Reshaping an antibody Fv against the toxin RelE

Our starting design is an antibody Fv whose heavy and light chains are modelled side by side against the addiction module toxin RelE.

The target sequence: MKYEIIITEPFGRKLKKLRKKYPNIKNDLSELLSDMESSGVSGVPIPGLYNKVFKIRAASSDMKRGKSGGYRVVCYADDKNCDIYLLTLYAKTKNENIPVRDIQAVLKELGLNIPDD

The starting design: VH: EVQLQESGPSLVKPSQTLSLTCSVTGDRSKSSSISWIRKFPGNKLEYMGYINYYGDTLYHPSLKSRISITRDTSKNQYYLQLNSVTTEDTATYYCARRRIVYWGQGTSVTVSS VL: DIVLTQSPATLSVTPGDSVSLSCRASQSVGFRLHWYQQKSHESPRLLIKYAFLDESGIPSRFSGSGSGTDFTLSINSVETEDFGMYFCQQGLTGPKTFGGGTKLEIK

This is the structural model for those sequences.
């Protein structure tokens, strides 16, 4: 089975900014994206989003050892269409908890369905 | 391991309806969305439209009045219907997975009197 | 509709040359720009996805760059198997479009 990775506008904006600080981010994300294409999402479900939104760690070759956070990729999985939407991306240098409301706003902008309640 | 194969007539007369079938084999084929693309003489590609897992379709605006994409999930087959064809519809027709990663071999269709 | 303009239409080169193919979008597509290769008698093959990500099994001499409206496919040291047509394609949702293509041919 192959999944299609969909880079959304919000994700692309974050990637563009991070590439300025972390020039090897393309290579650092490449293996993760390839694994997701072949096997789907294996990350941590974000509570309150009905097991459809996941947070995934990616190591950074540009970050120093003392900053052992890497990147976080937030994605939405549509297993029936075999699509994985990359919603946002951030470097783990501060608070890791993205508000559920912010993820829901991105999903609504993209027209992706999350069941209520 | 996913394979797509187009089939249908190689010659269609003007004003008739072109009907093509895409047969999908390999794992997870029932969960795949399918796109139709055509290549004109002169090497120009046109994305025609798709159908997804839920049966939702999206058609290129230039074809919107003439095109229909349907499926039979029990046969893992996808169908392209293009009405009222003209000689300008002469092309090689491809089916591909949505986002056009895996392509079929293509089938050549000539529209001629 | 978003129009993709590829240039040059034809690029004649000797094996070993390095080349760049251009694709310009009529409005921003972000990173949602993909590159395909089509050799004679073959179906199109995805080379570069999302402007810069290599598809699995693509030789390292191919690379993509750009975002927004201006995109480049680079081929470092062209090989004889690289001759053929190259297309850019935009769109993830809404109507997808292809550029007019660049023919890479032997000089």
């Amino acid at each position: 089975m192959k999944y299609e990775i969909i880079i959304t506008e919000p994700f692309g904006r974050k990637l563009k900014k991070l590439r300025k600080k972390y020039p090897n981010i393309k290579n650092d994300l490449s293996e993760l994206l390839s694994d997701m294409e072949s096997s789907g999402v294996s990350g941590v479900p974000i509570p309150g989003l009905y097991n459809k939104v996941f947070k995934i760690r990616a190591a950074s070759s540009d970050m120093k050892r003392g900053k052992s956070g890497g990147y976080r990729v937030v994605c939405y999985a549509d297993d029936k269409n075999c699509d994985i939407y990359l919603l946002t991306l951030y470097a783990k240098t501060k608070n890791e908890n993205i508000p559920v409301r912010d993820i829901q706003a991105v999903l609504k902008e993209l027209g992706l369905n999350i069941p209520d309640d | 391991e996913v394979q797509l194969q187009e089939s249908g007539p190689s010659l269609v007369k003007p004003s008739q309806t072109l009907s093509l079938t895409c047969s999908v084999t390999g794992d997870r084929s029932k969960s795949s969305s399918i796109s139709w693309i055509r290549k004109f003489p002169g090497n120009k590609l046109e994305y025609m439209g798709y159908i997804n897992y839920y049966g939702d379709t999206l058609y290129h605006p230039s074809l919107k009045s003439r095109i229909s994409i349907t499926r039979d999930t029990s046969k893992n087959q996808y169908y392209l219907q293009l009405n009222s064809v003209t000689t300008e519809d002469t092309a090689t027709y491809y089916c591909a997975r949505r986002r056009i990663v895996y392509w079929g071999q293509g089938t050549s269709v000539t529209v001629s009197s | 509709d978003i129009v993709l303009t590829q240039s040059p239409a034809t690029l004649s080169v000797t094996p070993g040359d390095s080349v760049s193919l251009s694709c310009r979008a009529s409005q921003s597509v972000g990173f949602r720009l993909h590159w395909y290769q089509q050799k004679s008698h073959e179906s199109p093959r995805l080379l570069i996805k999302y402007a810069f990500l290599d598809e699995s099994g693509i030789p390292s001499r191919f690379s993509g760059s750009g975002s927004g409206t201006d995109f480049t496919l680079s081929i470092n040291s062209v090989e004889t198997e690289d001759f053929g047509m190259y297309f850019c394609q935009q769109g993830l949702t809404g109507p997808k479009t292809f550029g007019g293509g660049t023919k890479l041919e032997i000089k």

Residues are numbered sequentially along each chain, not by an antibody scheme. I call binder residues heavy or light, and all others belong to the target. Every structure and every change in binding here is computed, and none is measured in the lab.

The heavy chain rests Tyr53 and Tyr54 on the target's loop at Lys80 and Asn81, while heavy Arg99 pairs with Glu4 and Asp83 on its strands. Light Tyr50 lies along the strand from Ile5 to Ile7. Light Phe31 and Phe52 lean on the helices, and light Arg32 and Lys49 form salt bridges with Glu9 and Glu37. Each step changes the best design so far and is compared with it.

1. The predicted affinity conferred by heavy p.Ser33Arg + light p.Phe31Tyr + light p.Phe52Trp exceeds that of the starting design. In CDR-H1, heavy Ser33 has no steady contact, whereas arginine reaches a salt bridge with Asp83. In CDR-L1, light Phe31 lies against Gly12 and Lys16; tyrosine instead meets Leu15 and hydrogen-bonds to Arg19. In CDR-L2, light Trp52 keeps the phenylalanine's packing on Leu15 and Lys26, extends to Ile7, and hydrogen-bonds to Ser30 and the Lys26 backbone. Nearby, light Leu53 settles against Ser30. Both new rings offer a polar group as well as a broad face, which plausibly suits these partly polar helices. We carry all three forward, unable to credit any one alone.

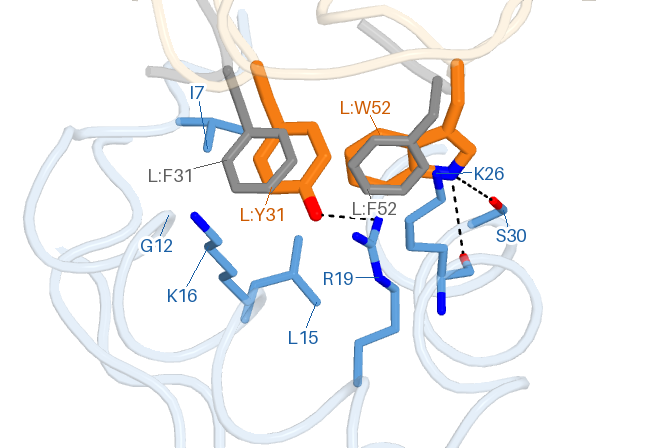
Light p.Phe31Tyr and p.Phe52Trp near target Ile7, Leu15, Arg19, Lys26 and Ser30, with old side chains gray, new ones orange and target residues blue. Throughout, dashed lines are the polar contacts of just the one model drawn; some don't hold up in repeat predictions, and the text doesn't count them.

2. Should light p.Arg32Glu be made, recognition of the target is expected to improve. By now this CDR-L1 arginine only rests against Glu9, without its original salt bridge, and the glutamate has no steady partner. Elsewhere, heavy Asn52 gains contact with Asn81 and light Tyr31 with Gly12, while heavy Arg98 loses a hydrogen bond to the Lys2 backbone. Removing a bulky, unpaired arginine may let the interface settle, but the local contacts do not explain the gain. We keep the glutamate.

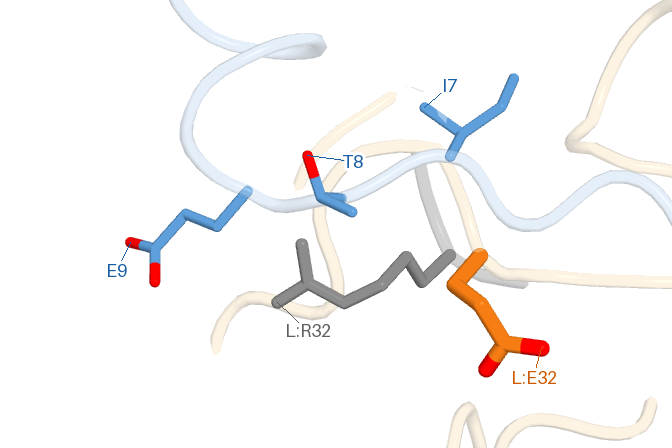
Light p.Arg32Glu beside target Ile7, Thr8 and Glu9.

3. If I had to sum up the prediction for heavy p.Tyr54Arg in a word, it'd be worse. This CDR-H2 tyrosine hydrogen-bonds to Asp78 and lies across Asp78, Lys80 and Asn81. You might expect arginine to pair with the aspartate, yet it finds no stable contact, and heavy Asn52 and Tyr53 also lose interactions with Asn81. A flat ring tipped with a hydroxyl apparently fits here better than a flexible charge, so tyrosine stays.

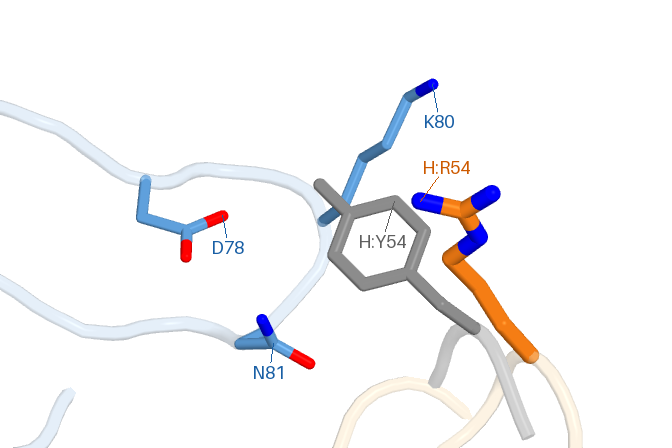
Heavy p.Tyr54Arg with target Asp78, Lys80 and Asn81.

4. A quick pass on heavy p.Tyr53Ala: it seems binding-neutral in the model. Like the tyrosine, alanine at this CDR-H2 position touches Lys80 and Asn81 and hydrogen-bonds to Asn81 through its own backbone. That suggests the placement of the main chain matters more here than the ring. With nothing gained, we retain tyrosine.

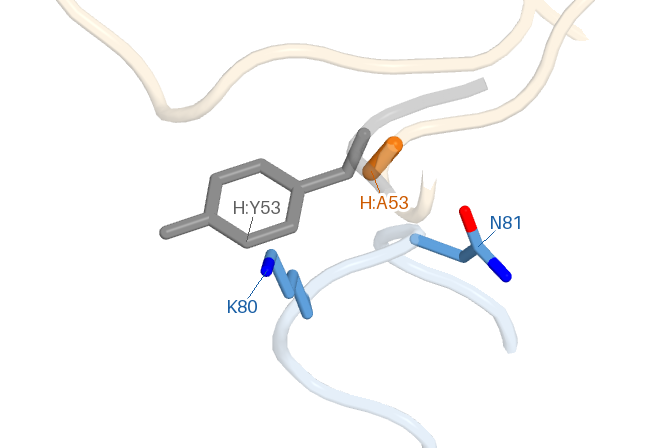
Heavy p.Tyr53Ala next to target Lys80 and Asn81.

5. Against the best design so far, the heavy p.Tyr102Gln variant loses on predicted affinity. The tyrosine, in CDR-H3, only grazes Lys2, and glutamine makes no lasting contact. Light Glu32 gains a hydrogen bond to the Ile7 backbone, but heavy Asn52 leaves Asn81 and light Tyr50 leaves Ile6. Such scattered changes hint that the ring helps seat the binder, since its own slight contact hardly accounts for the loss. We leave it in place.

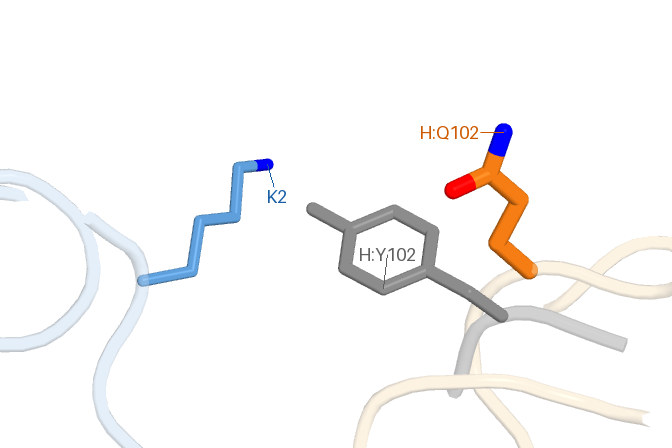
Heavy p.Tyr102Gln near target Lys2.

6. For heavy p.Asn52Tyr, the computed call is worse. Both side chains touch Asn81 from CDR-H2, but with the tyrosine present, neighbouring heavy Tyr53 loses its packing on Lys80 and Asn81 and its backbone hydrogen bond. Heavy Ser31 picks up Cys82 and the Lys2 backbone, evidently without compensating. I infer that the substitution disturbs how this loop sits, and we keep asparagine.

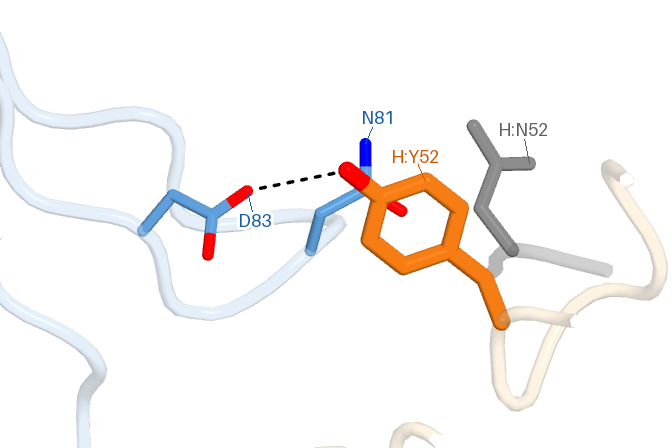
Heavy p.Asn52Tyr with target Asn81 and Asp83.

7. The predicted affinity conferred by light p.Lys49Gln trails that of the best design so far by a wide margin. This framework lysine forms a salt bridge with Glu37 on a target helix. Glutamine can hydrogen-bond but has no positive charge, and with it the complex cannot be placed reliably, so there are no new contacts to read. The charge pair is probably an anchor, even though it lies outside the CDRs. Lysine remains.

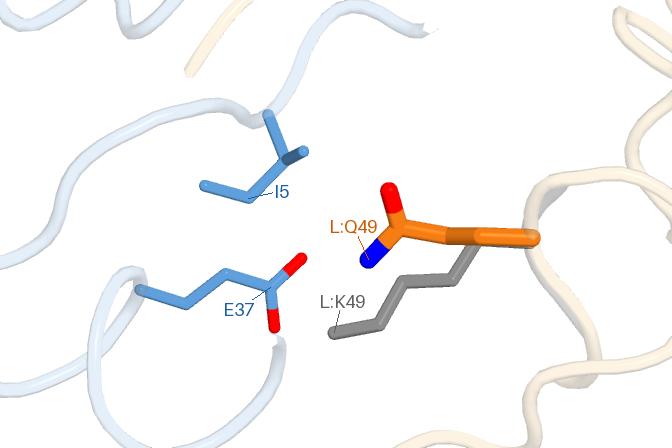
Light p.Lys49Gln, laid onto the earlier design's pose, with target Ile5 and Glu37.

8. Should heavy p.Asn52Thr be made, recognition of the target is predicted to deteriorate. Threonine fails to maintain the asparagine's contact with Asn81, and heavy Tyr53 again lets go of Lys80 and Asn81. Because threonine is small and polar, excess bulk cannot be the whole problem at this position. We stay with asparagine.

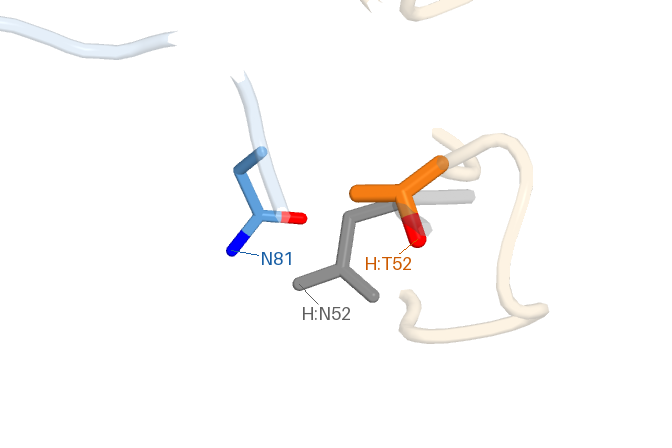
Heavy p.Asn52Thr beside target Asn81.

9. Summing up heavy p.Asn52Leu, the forecast is far worse. Leucine meets Cys82 instead of Asn81, and the binder shifts on the target. Heavy Arg33 gains a salt bridge with Glu4, but heavy Tyr53 loses its hold on the loop. Leucine is close to asparagine in size and branching but lacks the amide, which points to a role for that polar group in positioning CDR-H2. The substitution is dropped.

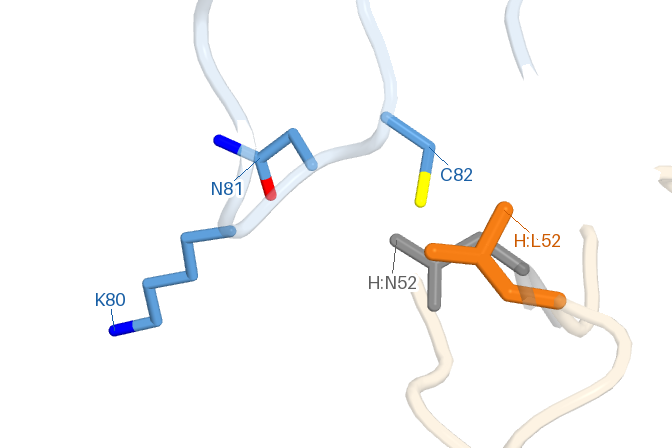
Heavy p.Asn52Leu near target Lys80, Asn81 and Cys82, with the old binder laid onto the new pose.

10. A quick look at light p.Leu92Phe: it seems to leave predicted binding about the same. The CDR-L3 leucine just brushes Ile6, while phenylalanine lies against both Glu4 and Ile6. So extra contact need not bring a benefit, perhaps because the ring covers a charged side chain along with a hydrophobic one. We continue with leucine.

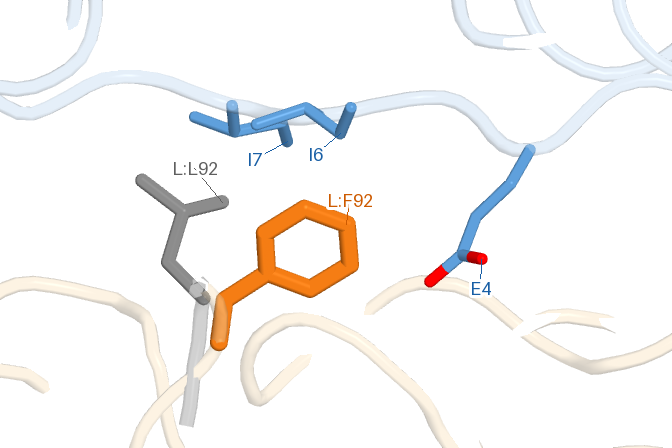
Light p.Leu92Phe with target Glu4, Ile6 and Ile7.

11. Against the best design so far, the light p.Gly91Ala variant wins on computed affinity. Neither residue at this CDR-L3 position holds a contact with the target, so the effect looks indirect. Heavy Arg99 gains hydrogen bonds with Glu4 and the Ile5 backbone, and light Glu32 gains one with the Ile7 backbone. In exchange, heavy Arg99 gives up its salt bridge with Asp83, and light Tyr50 its packing on Ile6. Alanine allows fewer backbone shapes than glycine and may steady the loops facing this strand. It goes forward.

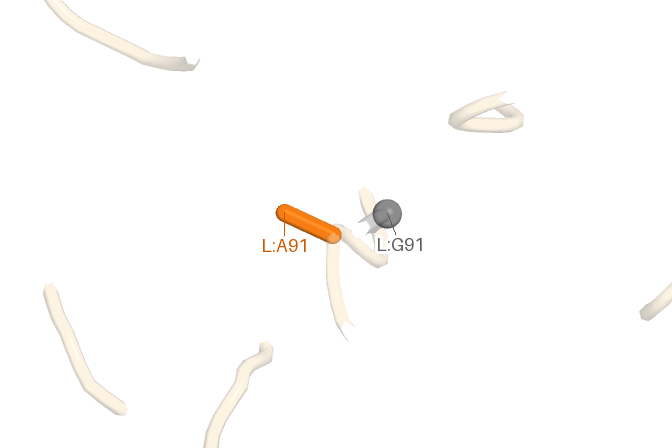
Light p.Gly91Ala, with no target residue close enough to be drawn.

12. For light p.Leu53Lys, the model's call is better. The CDR-L2 leucine rests on Ser30 and Leu33 of a target helix. Lysine preserves both contacts and adds a hydrogen bond to Ser34, although light Lys49 loses some packing against Glu37. The likely advantage is that its long hydrocarbon stem stands in for leucine while its amine reaches a polar partner. We adopt it.

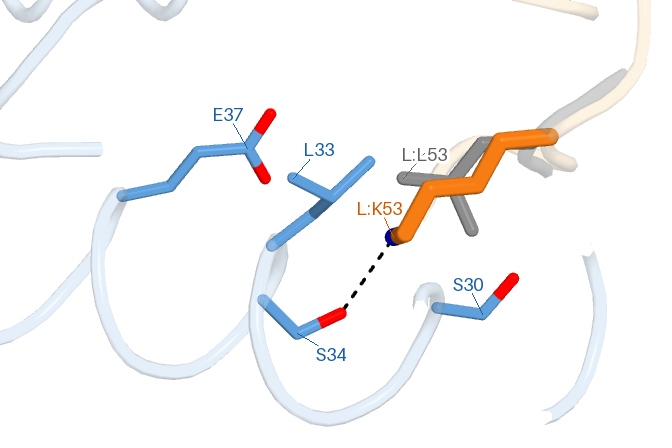
Light p.Leu53Lys along target Ser30, Leu33, Ser34 and Glu37.

13. The expected affinity conferred by light p.Lys53Asn falls below that of the best design so far. Asparagine only skims Ser30 and Leu33 and loses the lysine's bond to Ser34, though light Trp52 regains a hydrogen bond to the Lys26 backbone. Polarity alone seems insufficient on this helix without the length to pack and reach. We hold on to lysine.

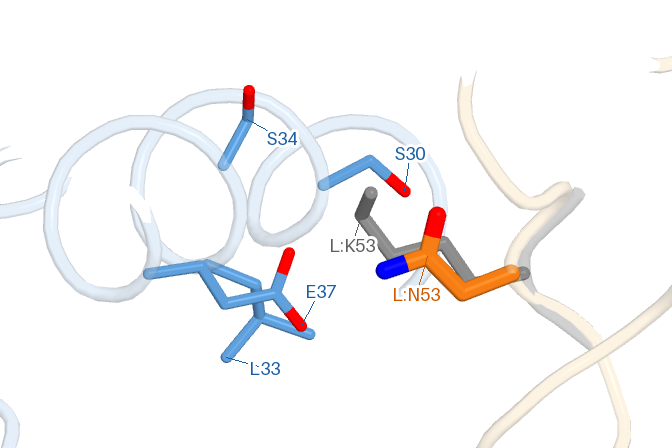
Light p.Lys53Asn along target Ser30, Leu33, Ser34 and Glu37.

14. Should heavy p.Asn52His be made, modelled recognition of the target weakens. Histidine touches Asn81 as asparagine does, but heavy Tyr53 loses its backbone hydrogen bond there, and heavy Tyr54 parts from Asp78. Every replacement so far at this position costs that same backbone bond, suggesting that asparagine's particular shape and polarity keep its neighbours aligned. It stays.

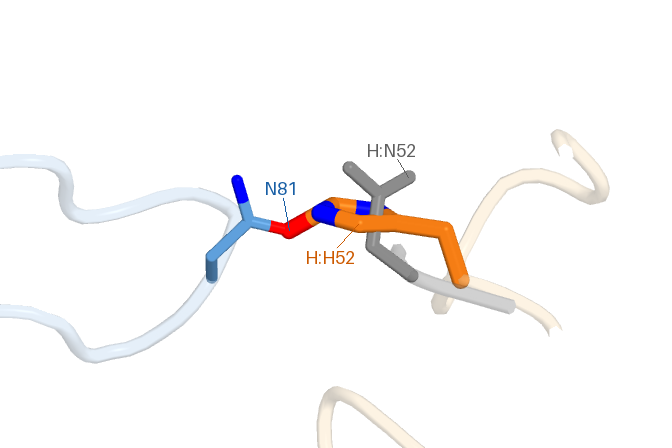
Heavy p.Asn52His next to target Asn81.

15. If I sum up heavy p.Ser31Arg + heavy p.Tyr53Ala + light p.Leu92Phe in a word, the prediction is worse. In CDR-H1, heavy Arg31 merely grazes Lys80, just like the serine. Light Phe92 rests on Glu9, as the leucine now does. Heavy Ala53 this time loses the contacts with Lys80 and Asn81, including the backbone bond. That is a plausible cause, but the arginine is untested alone and the other two were neutral in an earlier background, so I cannot single one out. None is kept.

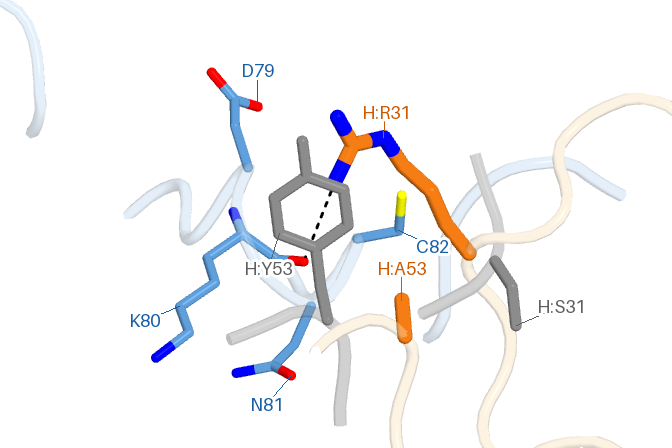
Heavy p.Ser31Arg and p.Tyr53Ala near target Asp79, Lys80, Asn81 and Cys82.

The best design overall is the one from step 12, carrying heavy p.Ser33Arg and light p.Phe31Tyr + p.Arg32Glu + p.Phe52Trp + p.Leu53Lys + p.Gly91Ala. Its interface is modelled with confidence, and it is predicted to bind far better than the starting design.

Its sequence: VH: EVQLQESGPSLVKPSQTLSLTCSVTGDRSKSSRISWIRKFPGNKLEYMGYINYYGDTLYHPSLKSRISITRDTSKNQYYLQLNSVTTEDTATYYCARRRIVYWGQGTSVTVSS VL: DIVLTQSPATLSVTPGDSVSLSCRASQSVGYELHWYQQKSHESPRLLIKYAWKDESGIPSRFSGSGSGTDFTLSINSVETEDFGMYFCQQALTGPKTFGGGTKLEIK

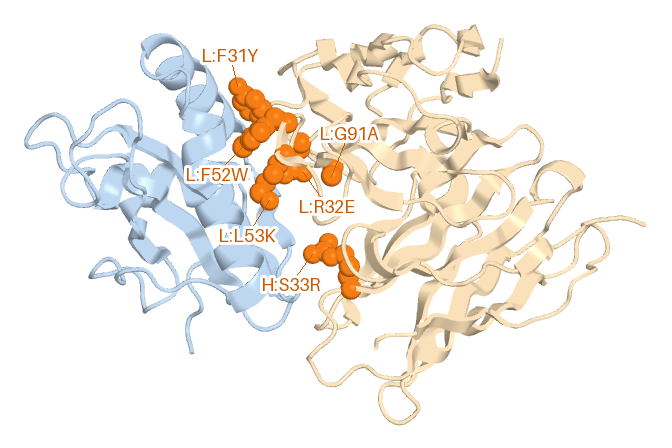
The whole final complex, with the target pale blue, the binder pale orange and side chains that differ from the start as orange spheres.

So what does this target want? The predictions favor positive charges facing its acidic residues: light Lys49 at Glu37, with the clearest evidence, heavy Arg33 at Asp83 and heavy Arg99 at Glu4. Across Ile5, Ile7, Leu15 and Leu33, they favor aromatic side chains that can also hydrogen-bond, namely light Tyr31, Tyr50 and Trp52, though none was tested singly. Beside these they prefer a long, polar-tipped light Lys53 reaching Ser34, light Glu32 bonding to the Ile7 backbone, and alanine over glycine at light position 91.

From Asp78 to Asn81, the predictions favor heavy Asn52 and Tyr54 flanking a well-placed backbone at heavy position 53, and near the target's N-terminus they favor keeping heavy Tyr102. They count against neutralizing light Lys49, shortening light Lys53 to asparagine, and replacing heavy Asn52, especially with leucine. Nor do they reward adding an arginine or a larger ring simply because a partner lies nearby.